The target is a xylose isomerase-like TIM barrel from the Bacteroidota/Chlorobiota group: MLFAAHIARQFMDQLPGLRLTLDISHWCNVHESLLDDQPEAVQMALKRTDHIHSRVGHPEGPQVTDPRAPEWKQAVERHFSWWDTVVKQKIDAGKNLSMTPEFGPPTYMPAVPYTGQPLGNQWEINKHMMDLWKQRYGQ

The starting design is a 67-residue minibinder: SHNKSARTERDKDGNLVVIIRIDDEEFRFVIDKRYGLRVVIWFDEDGYLNLRFLDKNGEAVLEMRLQ

Predicted structure:
């Protein structure tokens, strides 16, 4: 069910002053894609973004297990391509952009069955995302 | 700035209806009940209208702000 882009478009179409907090990882999960099938909705949302939640999602969940792992390279690169667009627009407009690292604990974080041991370290992952962000954008 | 207000209703089919008024104009947004969403609406300290859509687990899946 493709609700995130649809709802956002409903509001954006009628309210030109509307701004978004972008958590596009949720969009990947609810649309079951890296949003190749939603180019117009993504571009509209990127134009209207004032805050980014920097969680990396994938088609089968709102959070990859560990964005440092090579199997998630495509998802990470796709999210950064979207974030690059927003950052460039804000720089060109002389406007601010804020970001919050948002990798979550279980149930967002996958865990080993029976023991509940998280498969990743939430703090290390969020620090990694913050460090990548600062290296790429200088913030 | 403009005079803004917002409210919600349920239609006959049970869909969530968000109603935003800006001055003399009224805007209606129908959100399919099958999405299982609720919305929190508030005005912040700057007087801007905020909407936060929450899923059944209480997670904010969409947040919007109207200046």
């Amino acid at each position: 069910m493709l609700f995130a882009a649809h709802i956002a478009r409903q509001f954006m179409d009628q309210l030109p002053g509307l701004r978004l907090t972008l958590d596009i990882s949720h969009w990947c999960n609810v649309h079951e894609s890296l949003l190749d099938d939603q180019p117009e909705a993504v571009q509209m949302a990127l134009k209207r973004t004032d805050h980014i939640h920097s969680r990396v999602g994938h088609p089968e969940g709102p959070q990859v297990t560990d964005p440092r792992a090579p199997e998630w390279k495509q998802a990470v690169e796709r999210h950064f391509s979207w974030w690059d667009t927003v950052v460039k627009q804000k720089i060109d407009a002389g406007k601010n952009l804020s970001m919050t690292p948002e990798f979550g604990p279980p149930t967002y974080m996958p865990a080993v069955p029976y023991t509940g041991q998280p498969l990743g370290n939430q703090w290390e992952i969020n620090k990694h995302m913050m460090d990548l962000w600062k290296q790429r954008y200088g913030q | 700035s403009h005079n803004k207000s917002a409210r919600t209703e349920r239609d006959k089919d049970g869909n969530l209806v968000v109603i935003i008024r800006i001055d003399d104009e009224e805007f209606r947004f129908v959100i399919d009940k099958r999405y299982g969403l609720r919305v929190v609406i508030w005005f912040d300290e700057d007087g801007y209208l905020n909407l936060r859509f929450l899923d059944k687990n209480g997670e904010a899946v969409l947040e919007m702000r109207l200046q």

The binder's sheet covers a helical face of the target bearing Phe3, Ile7, Phe11 and Leu15, while its last strand pairs with the target's backbone at Arg19 and Thr21. Nothing here is measured, as structures and binding effects alike come from a model. Below, mutated residues are the binder's and their contact partners are the target's.

What does F27Y/F29I/E63T/Q67R do to target engagement? Phe27 and Phe29 both touch Gln14 and Leu15, Phe29 also covers Gln10 and Phe11, Glu63 pairs with Thr21, and Gln67 grazes Gly17. Engagement is predicted to weaken, so the start remains the current lead. Tyr27 loses Gln14 and Ile29 loses Leu15, suggesting poorer coverage of the helix.

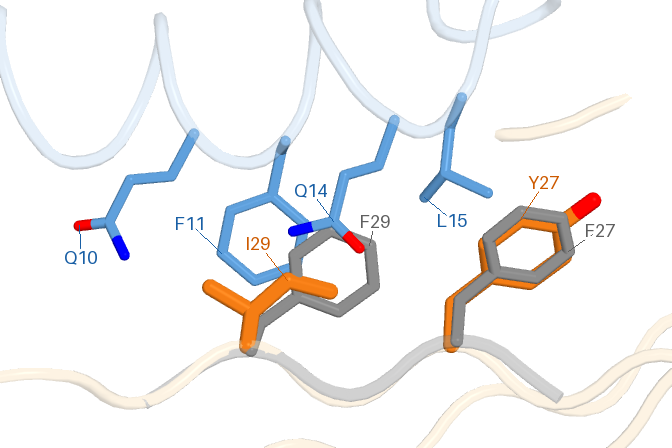
F29I and F27Y beside target Gln10, Phe11, Gln14 and Leu15, with old side chains gray, new ones orange and target residues blue. Each close-up shows one of several predicted models, with close polar atoms joined by dashes; a bond that most other predictions lack is treated as absent in the text.

Does N50Q/F53L/N57Y strengthen or weaken the complex? Only Phe53 has a steady partner, Phe11. The model says it strengthens it, and all three mutations carry forward. Leu53 merely brushes Ile7 and Phe11, while binder Arg65 gains a salt bridge to target Asp50. The mutated residues' contacts do not explain the gain.

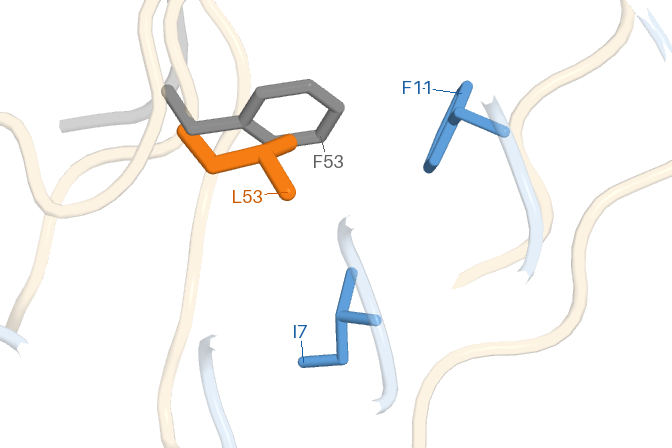
F53L beside target Ile7 and Phe11.

Is I22W/A60Y/V61R/E63S affinity-enhancing, reducing or neutral? Ile22 grazes Leu15, Ala60 and Val61 lie lightly against His26, and Glu63 pairs with and rests on Thr21. It is predicted to reduce affinity, and the lead stands. Arg61 hydrogen-bonds to His26, but Ser63 keeps only its backbone bond, perhaps being too short to cover Thr21.

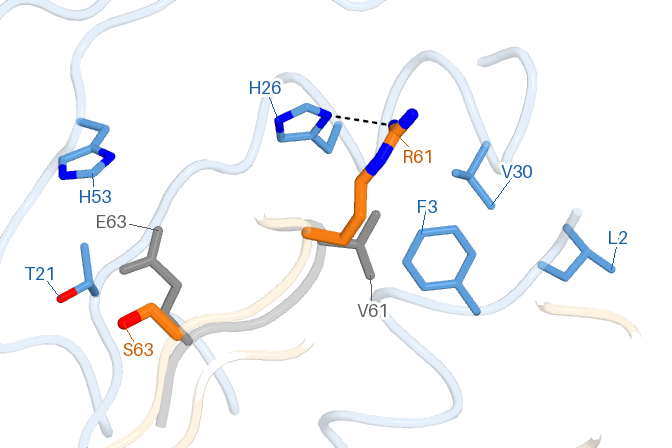
E63S and V61R among target Phe3, Thr21, His26 and His53.

How does V30P/F43R/D55L affect recognition? Val30 skims Gln10, and the other two have no steady partner. Predicted recognition is essentially the same, leaving the lead unchanged. The new residues stay peripheral, which may explain this, although binder Ile31 loses target Ile7 and binder Glu59 loses target Tyr108.

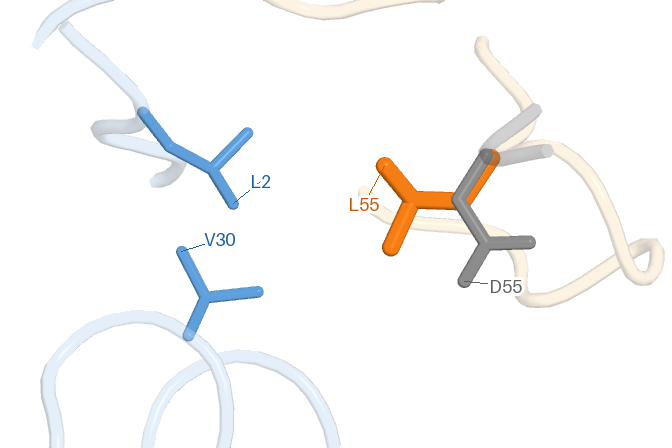
D55L near target Leu2 and Val30.

Is binding lower or higher after F43R/L53F/A60S/M64F? Phe43 has no partner, Leu53 and Ala60 make glancing contacts, and Met64 lies on Phe11, Leu18 and Leu20. Neither, by prediction, so the lead holds. Phe53 regains Phe11, Ser60 makes a backbone hydrogen bond with His26, and Phe64 adds Ala8. More contact need not mean a better design.

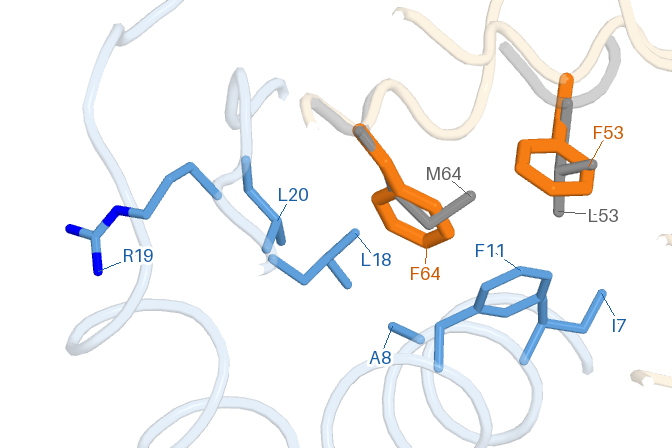
M64F and L53F beside target Ile7, Ala8, Phe11, Leu18 and Leu20.

What follows for engagement from W42F/F43R/D55L/R65I? The first three residues lack steady partners, while Arg65 pairs with the backbone of Arg19 and forms a salt bridge with Asp50. Engagement is predicted to strengthen, and all four mutations enter the current lead. Ile65 keeps the pairing and trades the salt bridge for packing against Arg19. Branched isoleucine suits a strand and may nestle against arginine's hydrocarbon stem, but no single mutation can take the credit.

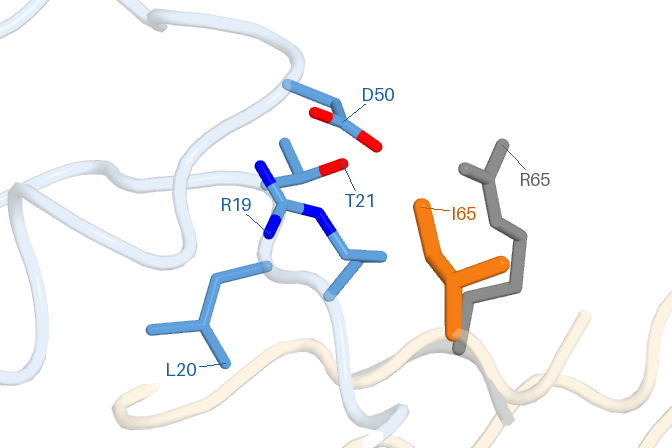
R65I beside target Arg19, Thr21 and Asp50.

Is the complex stronger or weaker with S1N/M64F/I65R? Ser1 has no partner, Met64 covers Phe11 and Leu18, and Ile65 rests on Arg19. Neither, in the model, and the lead stays. Arg65 keeps only the backbone bond, while Phe64 reaches Leu20, possibly compensating.

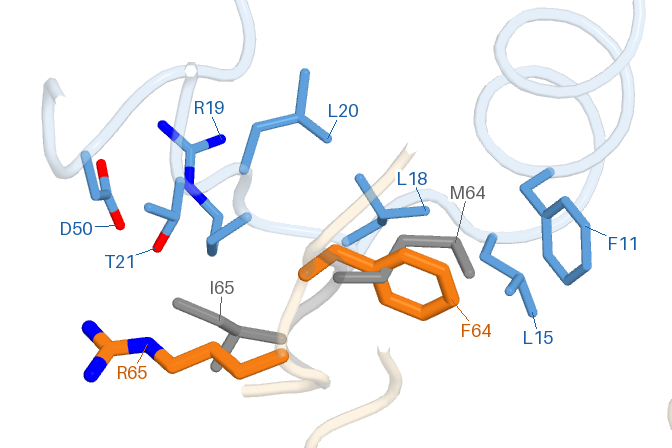
M64F and I65R among target Phe11, Leu18, Arg19 and Leu20.

How would you categorise F29T/E63L/I65A? Phe29 spans Gln10, Phe11, Gln14 and Leu15, while Glu63 and Ile65 lie on Thr21 and Arg19. It is predicted to reduce affinity sharply, and is dropped. Thr29 hydrogen-bonds to Gln14 but misses Leu15, and Ala65 no longer packs against Arg19. Both smaller side chains probably bury less surface.

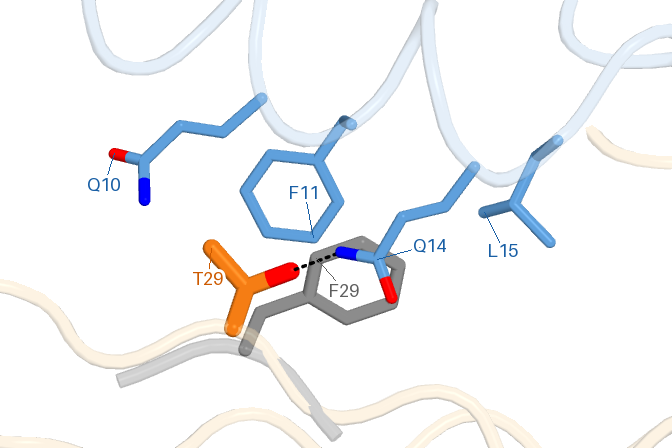
F29T beside target Gln10, Phe11, Gln14 and Leu15.

What happens to recognition with V18W/Y35F/M64V? Val18 and Met64 share Phe11, Met64 also meets Leu18, and Tyr35 covers Met1, Phe3 and Ile7. Predicted recognition suffers badly, and the lead is kept. The model cannot place this variant reliably, so crowding by tryptophan or a gap left by valine is only a guess.

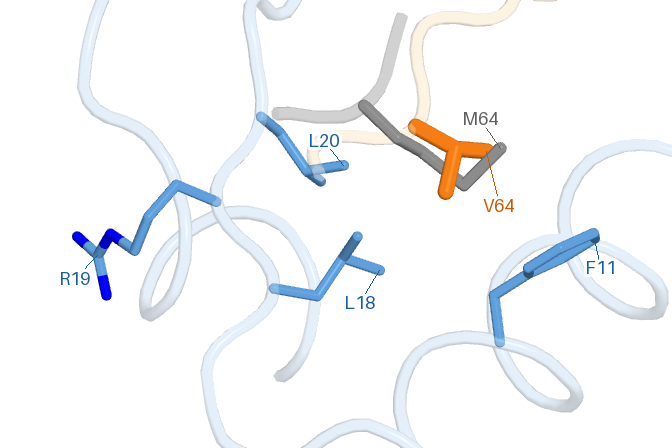
M64V, overlaid on the earlier design's pose, with target Phe11, Leu18 and Leu20.

Does binding rise or fall after F29S/A60L/E63L/I65M? Phe29 covers its helical patch, Ala60 grazes His26, and Glu63 and Ile65 rest on the target strand. Predicted binding falls steeply, so nothing is retained. Ser29 hydrogen-bonds to Gln10 but gives up Gln14 and Leu15, and Met65 loses the Arg19 packing. A polar bond seems a poor exchange for a broad ring.

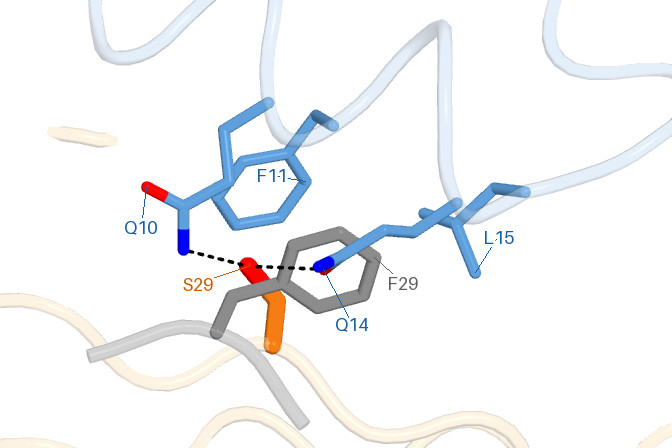
F29S beside target Gln10, Phe11, Gln14 and Leu15.

What would you expect of engagement after Y35S/E59D/I65R? Tyr35 lies over Met1, Phe3 and Ile7, Glu59 touches His26 and Tyr108, and Ile65 meets Arg19. Predicted engagement is weaker, and the lead stands. Asp59 hydrogen-bonds to Tyr108, but Ser35 only brushes Met1. Since I65R appeared earlier in a neutral set, the lost tyrosine is a likelier suspect.

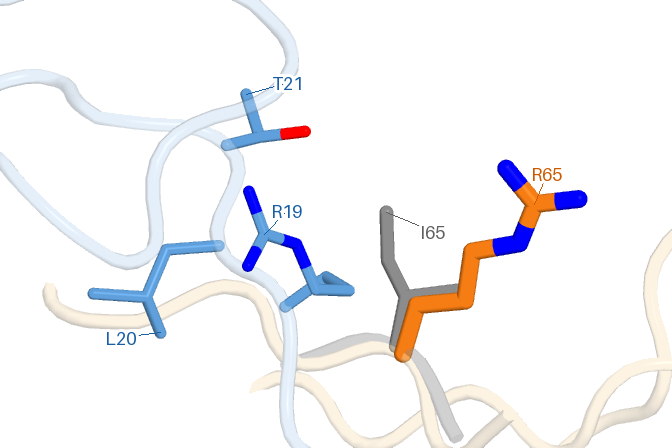
I65R beside target Arg19, Leu20 and Thr21.

Does R28Q/F29H/L55F/A60E tighten or loosen the complex? Phe29 is well packed, whereas Arg28, Leu55 and Ala60 just skim Gln14, Phe3 and His26. It is predicted to loosen it greatly, and is discarded. No dependable binding arrangement emerges, though histidine's polar ring may sit badly against Phe11 and Leu15.

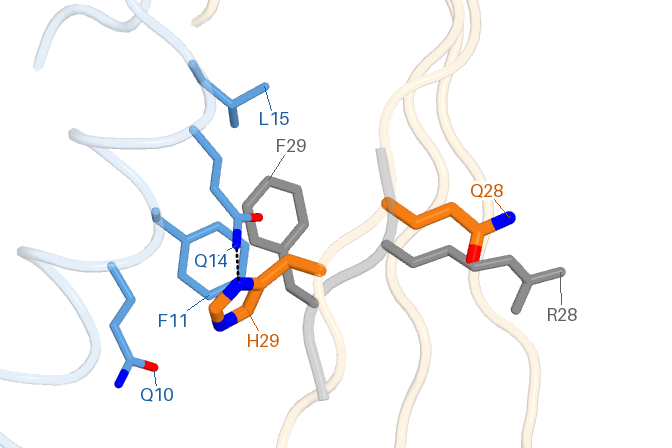
F29H and R28Q beside target Gln10, Phe11, Gln14 and Leu15.

Does F29E/V61R/L62Y enhance affinity, reduce it or leave it alone? Phe29 covers the helix, Val61 touches Ala4 and makes a backbone hydrogen bond with Trp27, and Leu62 meets Ala8. Predicted affinity is much reduced, so the lead remains. The binder's placement is again uncertain, but burying a charge at position 29 would plausibly be costly.

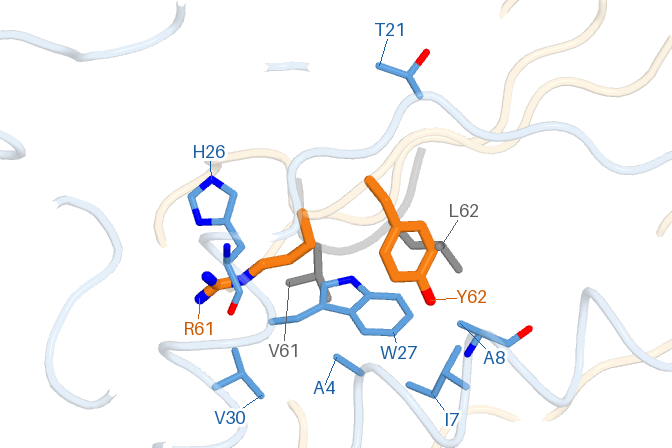
L62Y and V61R, overlaid on the earlier design's pose, near target Ala4, Ala8, His26 and Trp27.

How well is the target recognised after Y35S/Q50W/I65R? Tyr35 covers Met1, Phe3 and Ile7, Gln50 has no partner, and Ile65 rests on Arg19. Far less well, the model predicts, and the lead holds. Ser35 leaves its patch and Trp50 only grazes Thr21. Arg65 recovers the Asp50 salt bridge, but its charge lies close to Arg19, and repulsion may compound the lost packing.

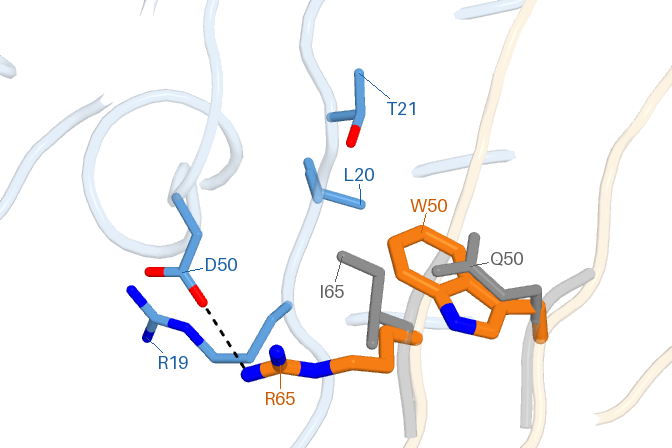
I65R and Q50W near target Arg19, Thr21 and Asp50.

Is binding lower or higher with F27Y/E63A/I65T/L66R? Phe27 touches Leu15, Glu63 and Ile65 pair with Thr21 and Arg19, and Leu66 lies on Leu18. Predicted binding is far lower, and the set is dropped. The binder shifts, both backbone pairings vanish, and its Met64 leaves target Phe11. Replacing leucine with a charged residue may help unfasten the strand.

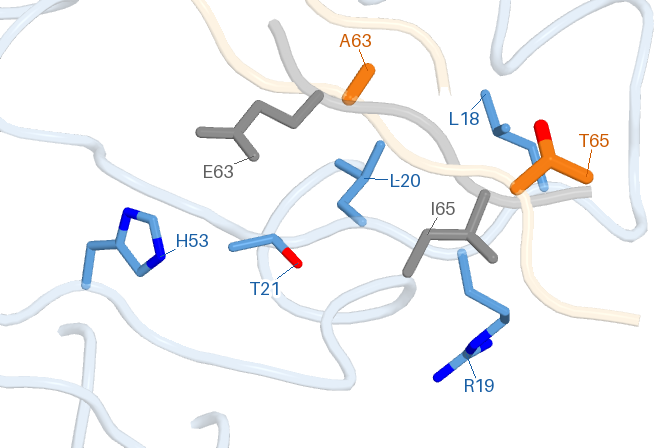
I65T and E63A along target Leu18, Arg19, Leu20 and Thr21.

Where does Y35K/L62M/I65T leave engagement? These residues rest on the Phe3 patch, Ala8 and Arg19, respectively. Predicted engagement is much weaker, leaving the lead in place. Met62 keeps Ala8, but Lys35 finds no steady partner and Thr65 keeps only its backbone bond. Lost nonpolar cover probably contributes.

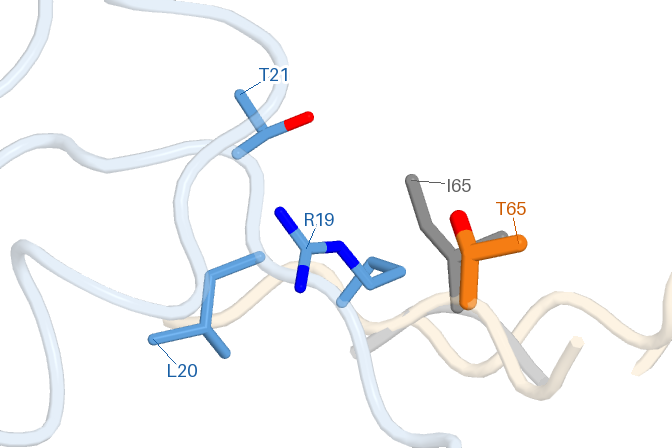
I65T beside target Arg19, Leu20 and Thr21.

Does R28Q/F29Y/L55P/A60F strengthen or weaken the complex? Phe29 lies across the helix, while the others graze Gln14, Phe3 and His26. It weakens it greatly in the model, and the lead stays. Tyr29 keeps phenylalanine's partners and Phe60 meets Ala4 and Val30, so contacts explain little. The added hydroxyl or a proline-distorted loop might be responsible.

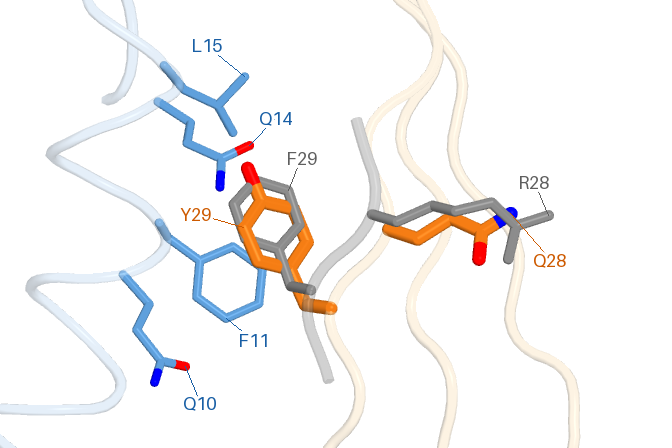
F29Y and R28Q beside target Gln10, Phe11, Gln14 and Leu15.

The best design comes from round six and carries W42F/F43R/N50Q/F53L/D55L/N57Y/R65I. It is predicted to be far better than the start, with a confidently modelled interface: SHNKSARTERDKDGNLVVIIRIDDEEFRFVIDKRYGLRVVIFRDEDGYLQLRLLLKYGEAVLEMILQ

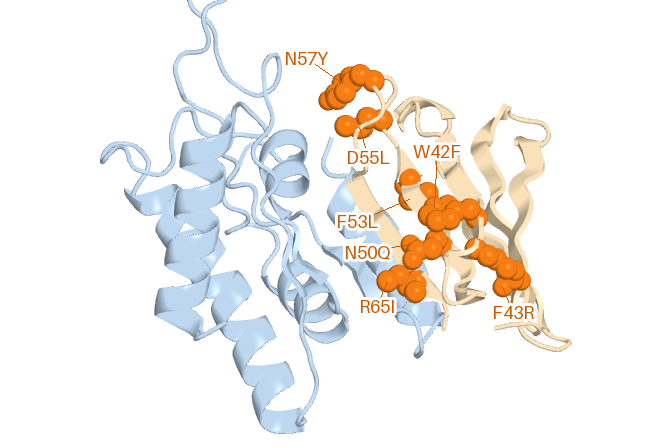
The final complex, with the target pale blue, the binder pale orange and side chains that differ from the start as orange spheres.

The predictions favor a nonpolar cradle for target Phe11, built from binder Val18, Ile20, Phe29, Ile31 and Met64, with phenylalanine also tolerated at 64. They favor keeping binder Phe29 across the helix and Tyr35 over target Met1, Phe3 and Ile7. Every set replacing either fares worse, though always with other mutations present.

They also favor intact backbone pairing from binder positions 63 and 65 to target Thr21 and Arg19. Glutamate suits 63 and isoleucine suits 65, although arginine can be tolerated there, and binder Leu66 covers target Leu18. The changes to avoid, by these predictions, are small, polar or charged replacements on the hydrophobic patches, even when they offer a new hydrogen bond.